Engineer: The target is a bacterial cysteine-rich CPCC domain-containing protein. Its site spans strands, helices and nearby loops, and the binder is a nanobody.

Target sequence: MEKSDKSEEDKLQCPCCDYFTLEKRGGYDICPICFWEDDGMDLNTIDNHSGPNHMTLREGRLNFIKLGACDLSMIKNVLNASERKNFRFEKRVS

Starting binder: EVQLVESGGGLVQPGGSLRLSCAASGFTFSRSLMSWVRQAPGKGLEWVATIFPNGIDKDYVDSVKGRFTISRDNAKKSLYLQMNSLRAEDTAVYYCAKTRKRDYPVISRGQGTLVTVSS

This is the structural model for those sequences.
Amino acid sequence: MEKSDKSEEDKLQCPCCDYFTLEKRGGYDICPICFWEDDGMDLNTIDNHSGPNHMTLREGRLNFIKLGACDLSMIKNVLNASERKNFRFEKRVS
Amino acid sequence: EVQLVESGGGLVQPGGSLRLSCAASGFTFSRSLMSWVRQAPGKGLEWVATIFPNGIDKDYVDSVKGRFTISRDNAKKSLYLQMNSLRAEDTAVYYCAKTRKRDYPVISRGQGTLVTVSS
């Protein structure tokens, strides 16, 4: 299986929320589900500080689980639960 | 390869209106925070407004609230600024910008379009 073929219309997996929302990685695209700004980090750099997000990816992932967004201040900007159903999700280990 | 091309500037009397447009290419417009920033003669850049990717959430500098409306069309990869009740202090070169979240630092901007408000 090729990496560019995400099987569901060319979306790539967001490193923060595990939903397939991104058109490409590392371009500072904002995930609509968790509002993580994708600077190219992934699980292999989970404890590195993300400048645009002002936290580590580990922190962002925990915040999404607890709060519904990578950061509480962004909760009003994320898609609601019914809108999330339109995206593929595959939980990854942490 | 980010390209941002502003248009719609011109000369207008105080109290008048203008609508600025910005055509975007070379990046994922629908997943980007977009902003208008401006530079008055002899001054630094001033942030004016930001619109979030959903096209609904918006933020404005206090001096333009109630007078300016930022909007976007993700299908056309276009950003707009409707400017009403224009004042002399609104005279500036206006730039369409791709910005980061929070304090809206500019990642990329276009060449700008001049707005002159003068009687």

Analyst: All the structures and binding outcomes here are computed, not measured. Residues are numbered sequentially along each chain, with no antibody numbering scheme. Each variant is made from and compared with the reference, the best design so far.

Engineer: Binder F52 in CDR2 rests against target F35 and N77. Which way, if any, would F52→M move binding?

Analyst: Predicted binding stays put, so F52 remains. Methionine keeps the F35 contact but not N77, while binder D57 gains a salt bridge with target K76. The changes may offset each other.

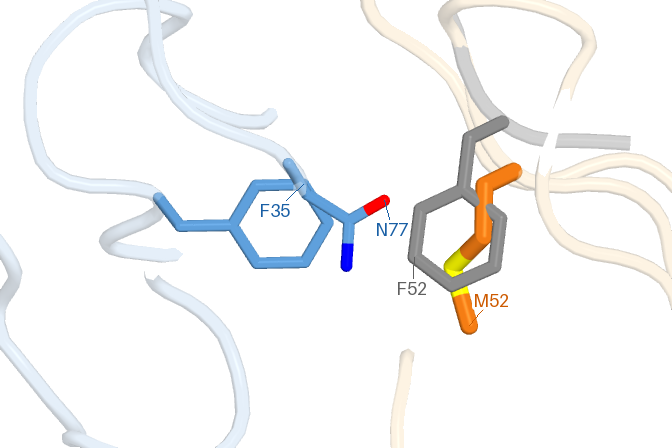
F52→M beside target F35 and N77, with the old side chain gray, the new one orange and target residues blue. In every panel, a dashed line is a polar contact in that particular model; only those that persist from model to model count as bonds in the text.

Engineer: Binder R102 in CDR3 touches target H54 and forms a salt bridge with D71. Does R102→Y enhance binding?

Analyst: Yes, it is predicted to, and this variant becomes the reference. Tyrosine lies against target N53, H54 and M74, and hydrogen-bonds to D71 and the N53 backbone. Its ring probably covers this patch better, while its hydroxyl still gives D71 a polar partner.

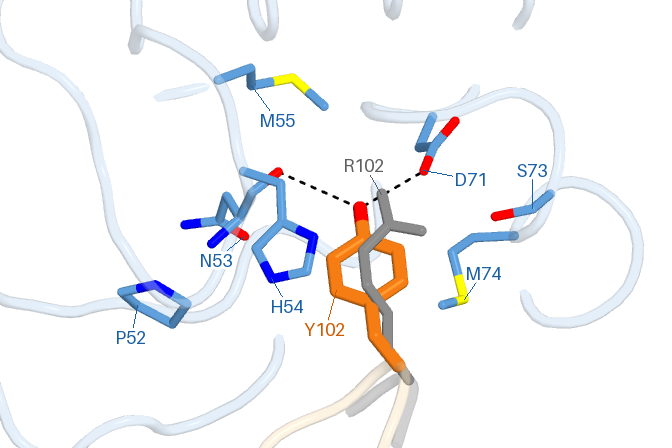
R102→Y with target N53, H54, D71 and M74.

Engineer: Binder T99 in CDR3 only grazes target E37. Is binding gained or reduced with T99→R?

Analyst: Greatly reduced in the prediction, so T99 stays. Arginine finds no stable partner on the target. Binder K98 and Y102 lose their hydrogen bonds to the target backbone, and binder I107 leaves target Y28, though some packing appears elsewhere. The bulky side chain may disturb the shape of CDR3.

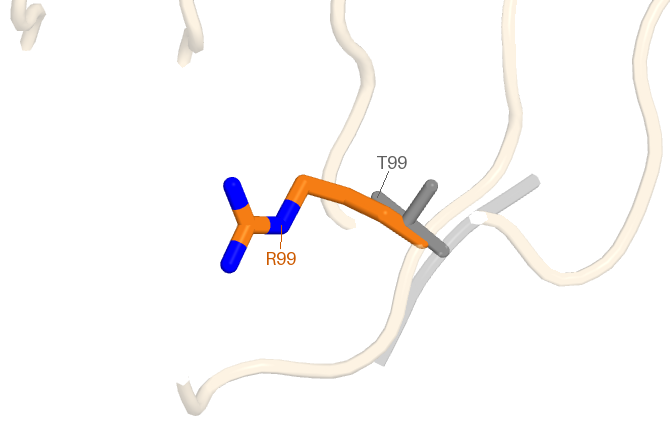
T99→R, with no target residue near enough to draw.

Engineer: Binder Y102 touches target N53, H54, D71 and M74. Is Y102→S tighter or looser than the reference?

Analyst: Much looser, as modelled. Serine hydrogen-bonds to target H54 and the P52 backbone but loses the other partners. Those new bonds, and one from binder N54 to target N77, apparently cannot replace tyrosine's reach and surface.

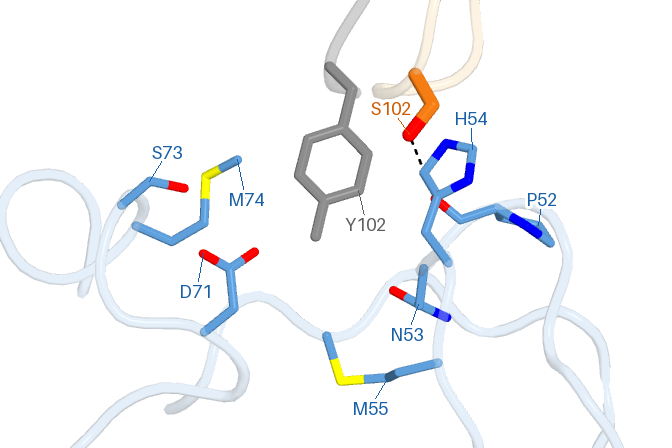
Y102→S with target P52, N53, H54, D71 and M74.

Engineer: Binder I107 in CDR3 leans on target Y28. In what direction would I107→L move binding?

Analyst: In neither, by the prediction, and I107 stays. Leucine makes no lasting target contact, and binder K98 loses its hydrogen bond to the backbone of target G27. Neither contact seems essential.

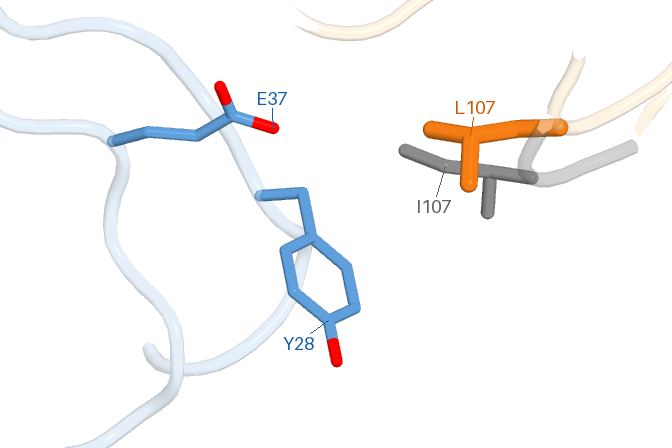
I107→L with target Y28 and E37.

Engineer: Binder K101 in CDR3 hydrogen-bonds to target N53 and the F35 backbone, and through its own backbone to E37. It also lies against N53 and M74. Does K101→N enhance binding?

Analyst: No, computed binding is essentially unaltered, and K101 stays. Asparagine keeps only the M74 contact. Binder F52 now reaches target M74 as binder Y102 leaves it, and binder D57 pairs with target K76. These rearrangements may compensate for the missing hydrogen bonds.

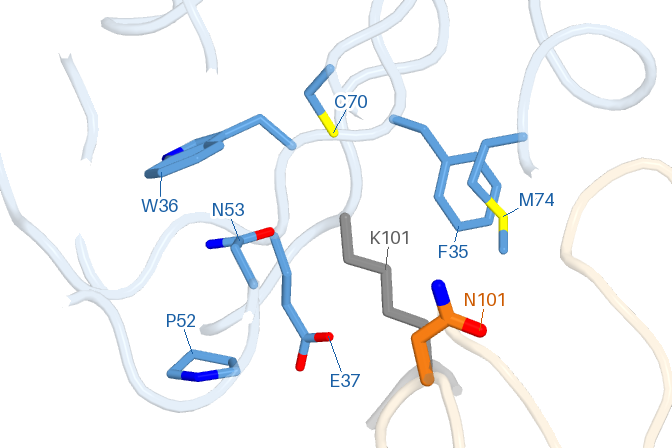
K101→N with target F35, E37, N53 and M74.

Engineer: Binder F27 in CDR1 just brushes target K24. Is binding gained or reduced with F27→W?

Analyst: Neither; it is predicted to be about the same, so F27 remains. Tryptophan merely skims target D29. Binder L33 and K101 gain packing against target F35, while binder T28 and D57 lose hydrogen bonds, perhaps an even trade.

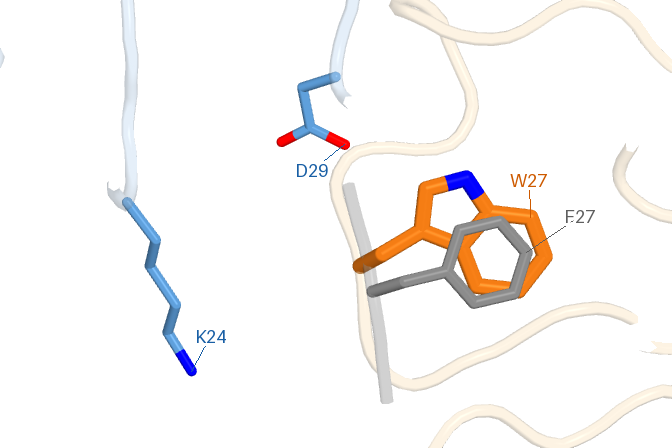
F27→W with target K24 and D29.

Engineer: Binder R31 in CDR1 lies along target D29 and P32, hydrogen-bonds to the T21 backbone and pairs backbone to backbone with I30. It also sits near target K11, another positive charge. Is R31→S tighter or looser?

Analyst: Looser, in the prediction. Serine keeps the D29 contact and the I30 bond but loses T21 and P32. What arginine reaches seems to outweigh any repulsion from K11.

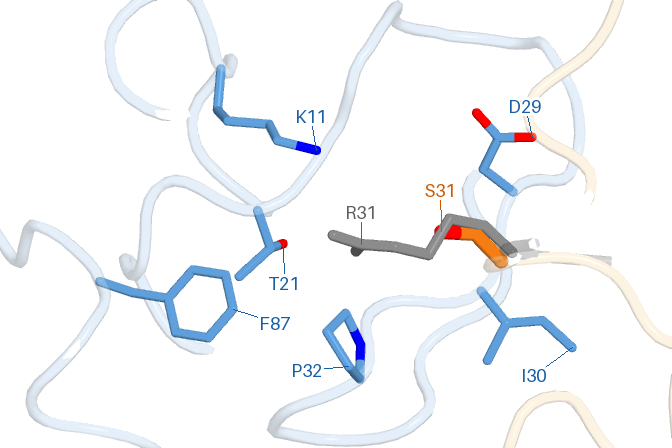
R31→S with target K11, T21, D29, I30 and P32.

Engineer: Back to binder Y102, which spans target N53, H54, D71 and M74. Which way would Y102→N move binding?

Analyst: Downward, as computed. Asparagine touches target H54 and hydrogen-bonds to the P52 backbone, but is probably too short to bridge across to D71 and M74.

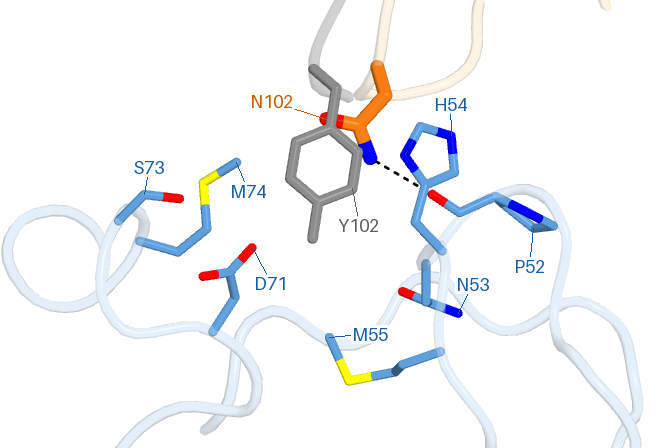
Y102→N with target P52, H54, D71 and M74.

Engineer: I107→G removes the binder side chain that meets target Y28. Does it enhance binding?

Analyst: No, expected binding hardly changes, and the reference stands. Glycine has no persistent target contact, binder T28 leaves target E23, and binder Y102 loses its bond to the target N53 backbone. That suggests tyrosine's advantage does not hinge on this bond.

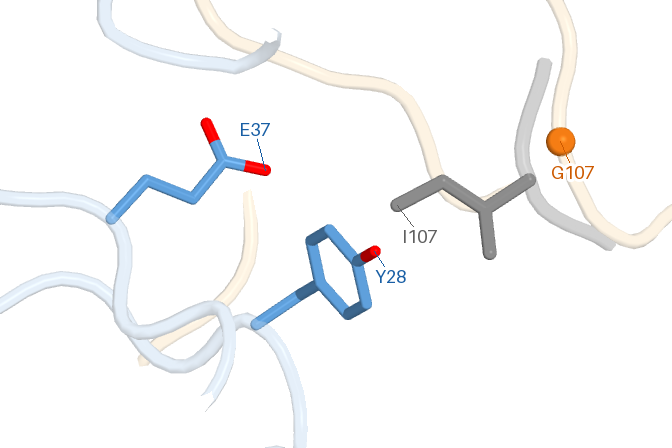
I107→G with target Y28 and E37.

Engineer: Binder G26 in CDR1 has only a glancing contact with target K24. Is binding gained or reduced with G26→D?

Analyst: Neither, according to the prediction, so G26 stays. Aspartate forms no salt bridge with K24 or any other steady target contact, so its charge probably faces solvent.

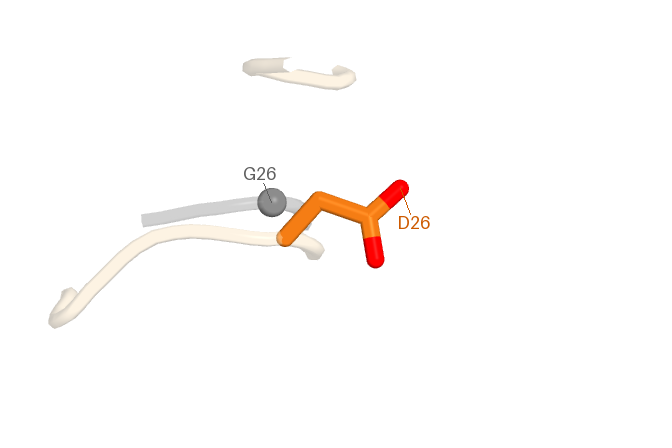
G26→D, with no target residue close enough to show.

Engineer: Y102→H puts a different ring where the binder meets target N53, H54, D71 and M74. Is that tighter or looser than the reference?

Analyst: Predicted to be looser. Histidine still sits against N53 and H54, but loses M74 and both of tyrosine's hydrogen bonds. An aromatic ring alone appears insufficient without tyrosine's length and hydroxyl.

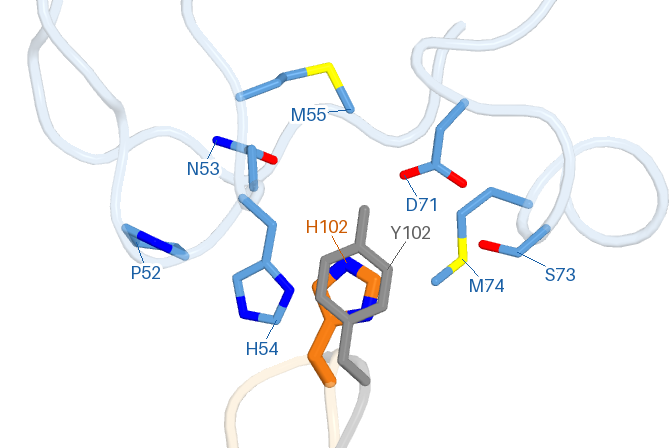
Y102→H with target N53, H54, D71 and M74.

Engineer: And Y102→D, replacing the binder's tyrosine at that same patch? Where would binding move?

Analyst: Sharply downward, as modelled. Aspartate contacts only target H54, with a hydrogen bond. Besides being short, it brings negative charge toward target D71, which may explain why it fares worse than asparagine.

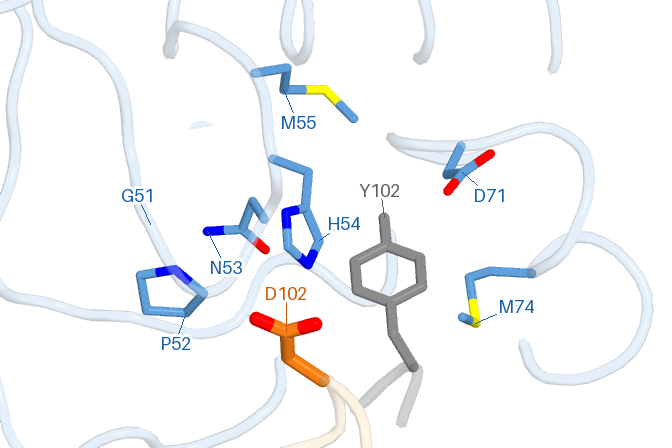
Y102→D with target N53, H54, D71 and M74.

Engineer: Binder Y102 has a nonpolar partner in target M74, alongside N53, H54 and D71. Does the hydrophobic mutation Y102→L enhance binding?

Analyst: No, it greatly reduces predicted binding. Leucine retains only H54. Its branched side chain has neither a flat face nor a polar tip, so hydrophobicity alone seems a poor match here.

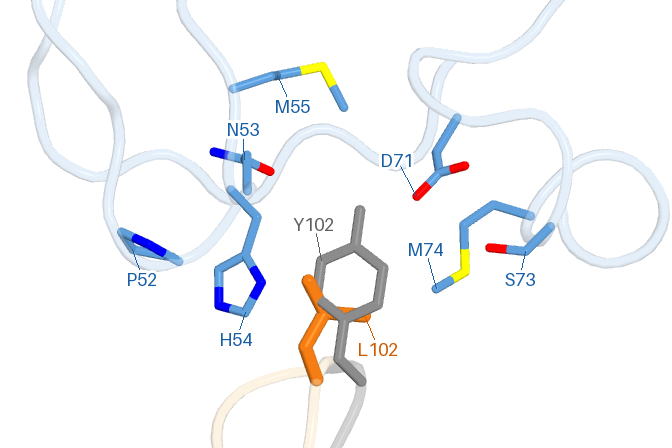
Y102→L with target N53, H54, D71 and M74.

Engineer: Binder R31 engages target T21, D29, I30 and P32. Is binding gained or reduced with R31→G?

Analyst: Reduced, and the computed loss is large. Only the backbone bond with I30 survives. Glycine gives up even the D29 packing that serine keeps and may make the loop more flexible, either of which could explain the steeper drop.

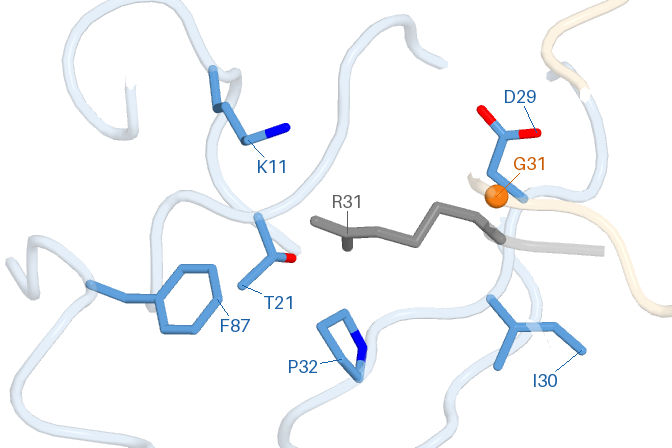
R31→G with target T21, D29, I30 and P32.

Engineer: Binder L33 in CDR1 sits against target I30. Is L33→M tighter or looser?

Analyst: Tighter in the prediction, so M33 joins Y102 in the reference. Methionine touches both target I30 and F35, and its longer, flexible chain likely fits that hydrophobic surface better. Among shifts elsewhere, binder R100 trades packing for a salt bridge with target E37, binder K101 settles against F35, and binder I107 leaves target Y28.

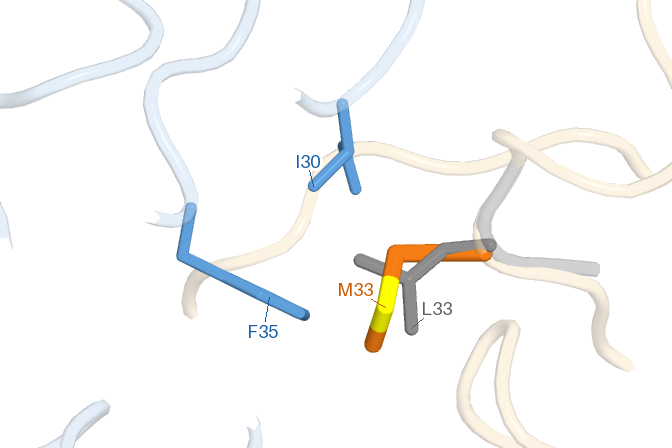
L33→M with target I30 and F35.

Engineer: Binder R100 in CDR3 now has that salt bridge with target E37 and touches Y28 and P52. In what direction would R100→H move binding?

Analyst: Upward, as predicted, making this variant the reference. Histidine keeps Y28 and P52, and both rests against and hydrogen-bonds to E37. Binder I107 also returns to target Y28. A compact polar ring may fit well enough to outweigh the lost salt bridge.

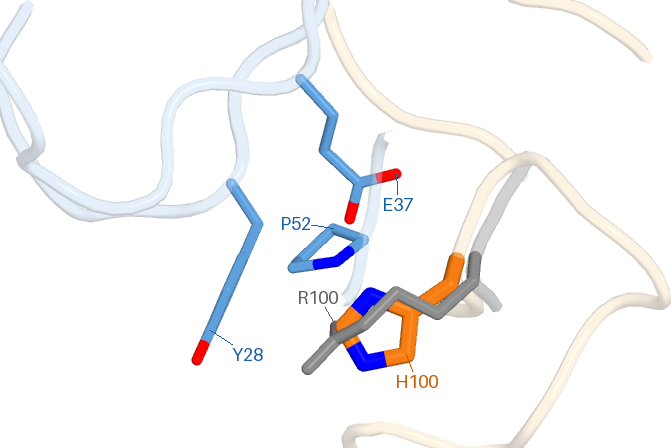
R100→H with target Y28, E37 and P52.

Engineer: Which design comes out best overall?

Analyst: The one carrying L33→M + R100→H + R102→Y. It is predicted to bind far better than the start, and its interface is modelled with confidence.

Final binder: EVQLVESGGGLVQPGGSLRLSCAASGFTFSRSMMSWVRQAPGKGLEWVATIFPNGIDKDYVDSVKGRFTISRDNAKKSLYLQMNSLRAEDTAVYYCAKTHKYDYPVISRGQGTLVTVSS

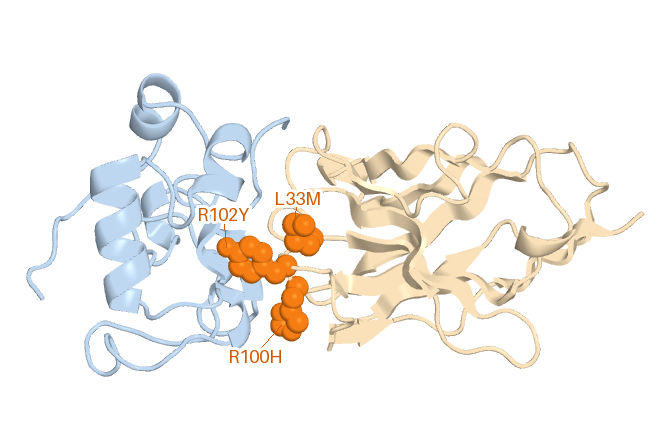
The whole final complex, with the target pale blue, the binder pale orange and side chains that differ from the start as orange spheres.

Engineer: So what does this target want from a binder?

Analyst: The predictions favor side chains that span several target residues at once. In CDR3, that means tyrosine at 102, with its ring against target N53, H54 and M74 and a hydrogen bond to D71, and histidine at 100, among target Y28, E37 and P52. In CDR1, they favor flexible, hydrophobic methionine at 33, across target I30 and F35, and long arginine at 31, reaching target T21, D29 and P32.

Binder positions 26, 27, 52, 101 and 107 tolerate the mutations tried, even though K101 is rich in contacts. The predictions argue against shrinking 31, placing bulky arginine at 99, or putting arginine, a smaller polar residue, an acid or a purely aliphatic chain at 102. At both 100 and 102, they prefer a well-fitted ring with a hydrogen bond to an arginine with a salt bridge.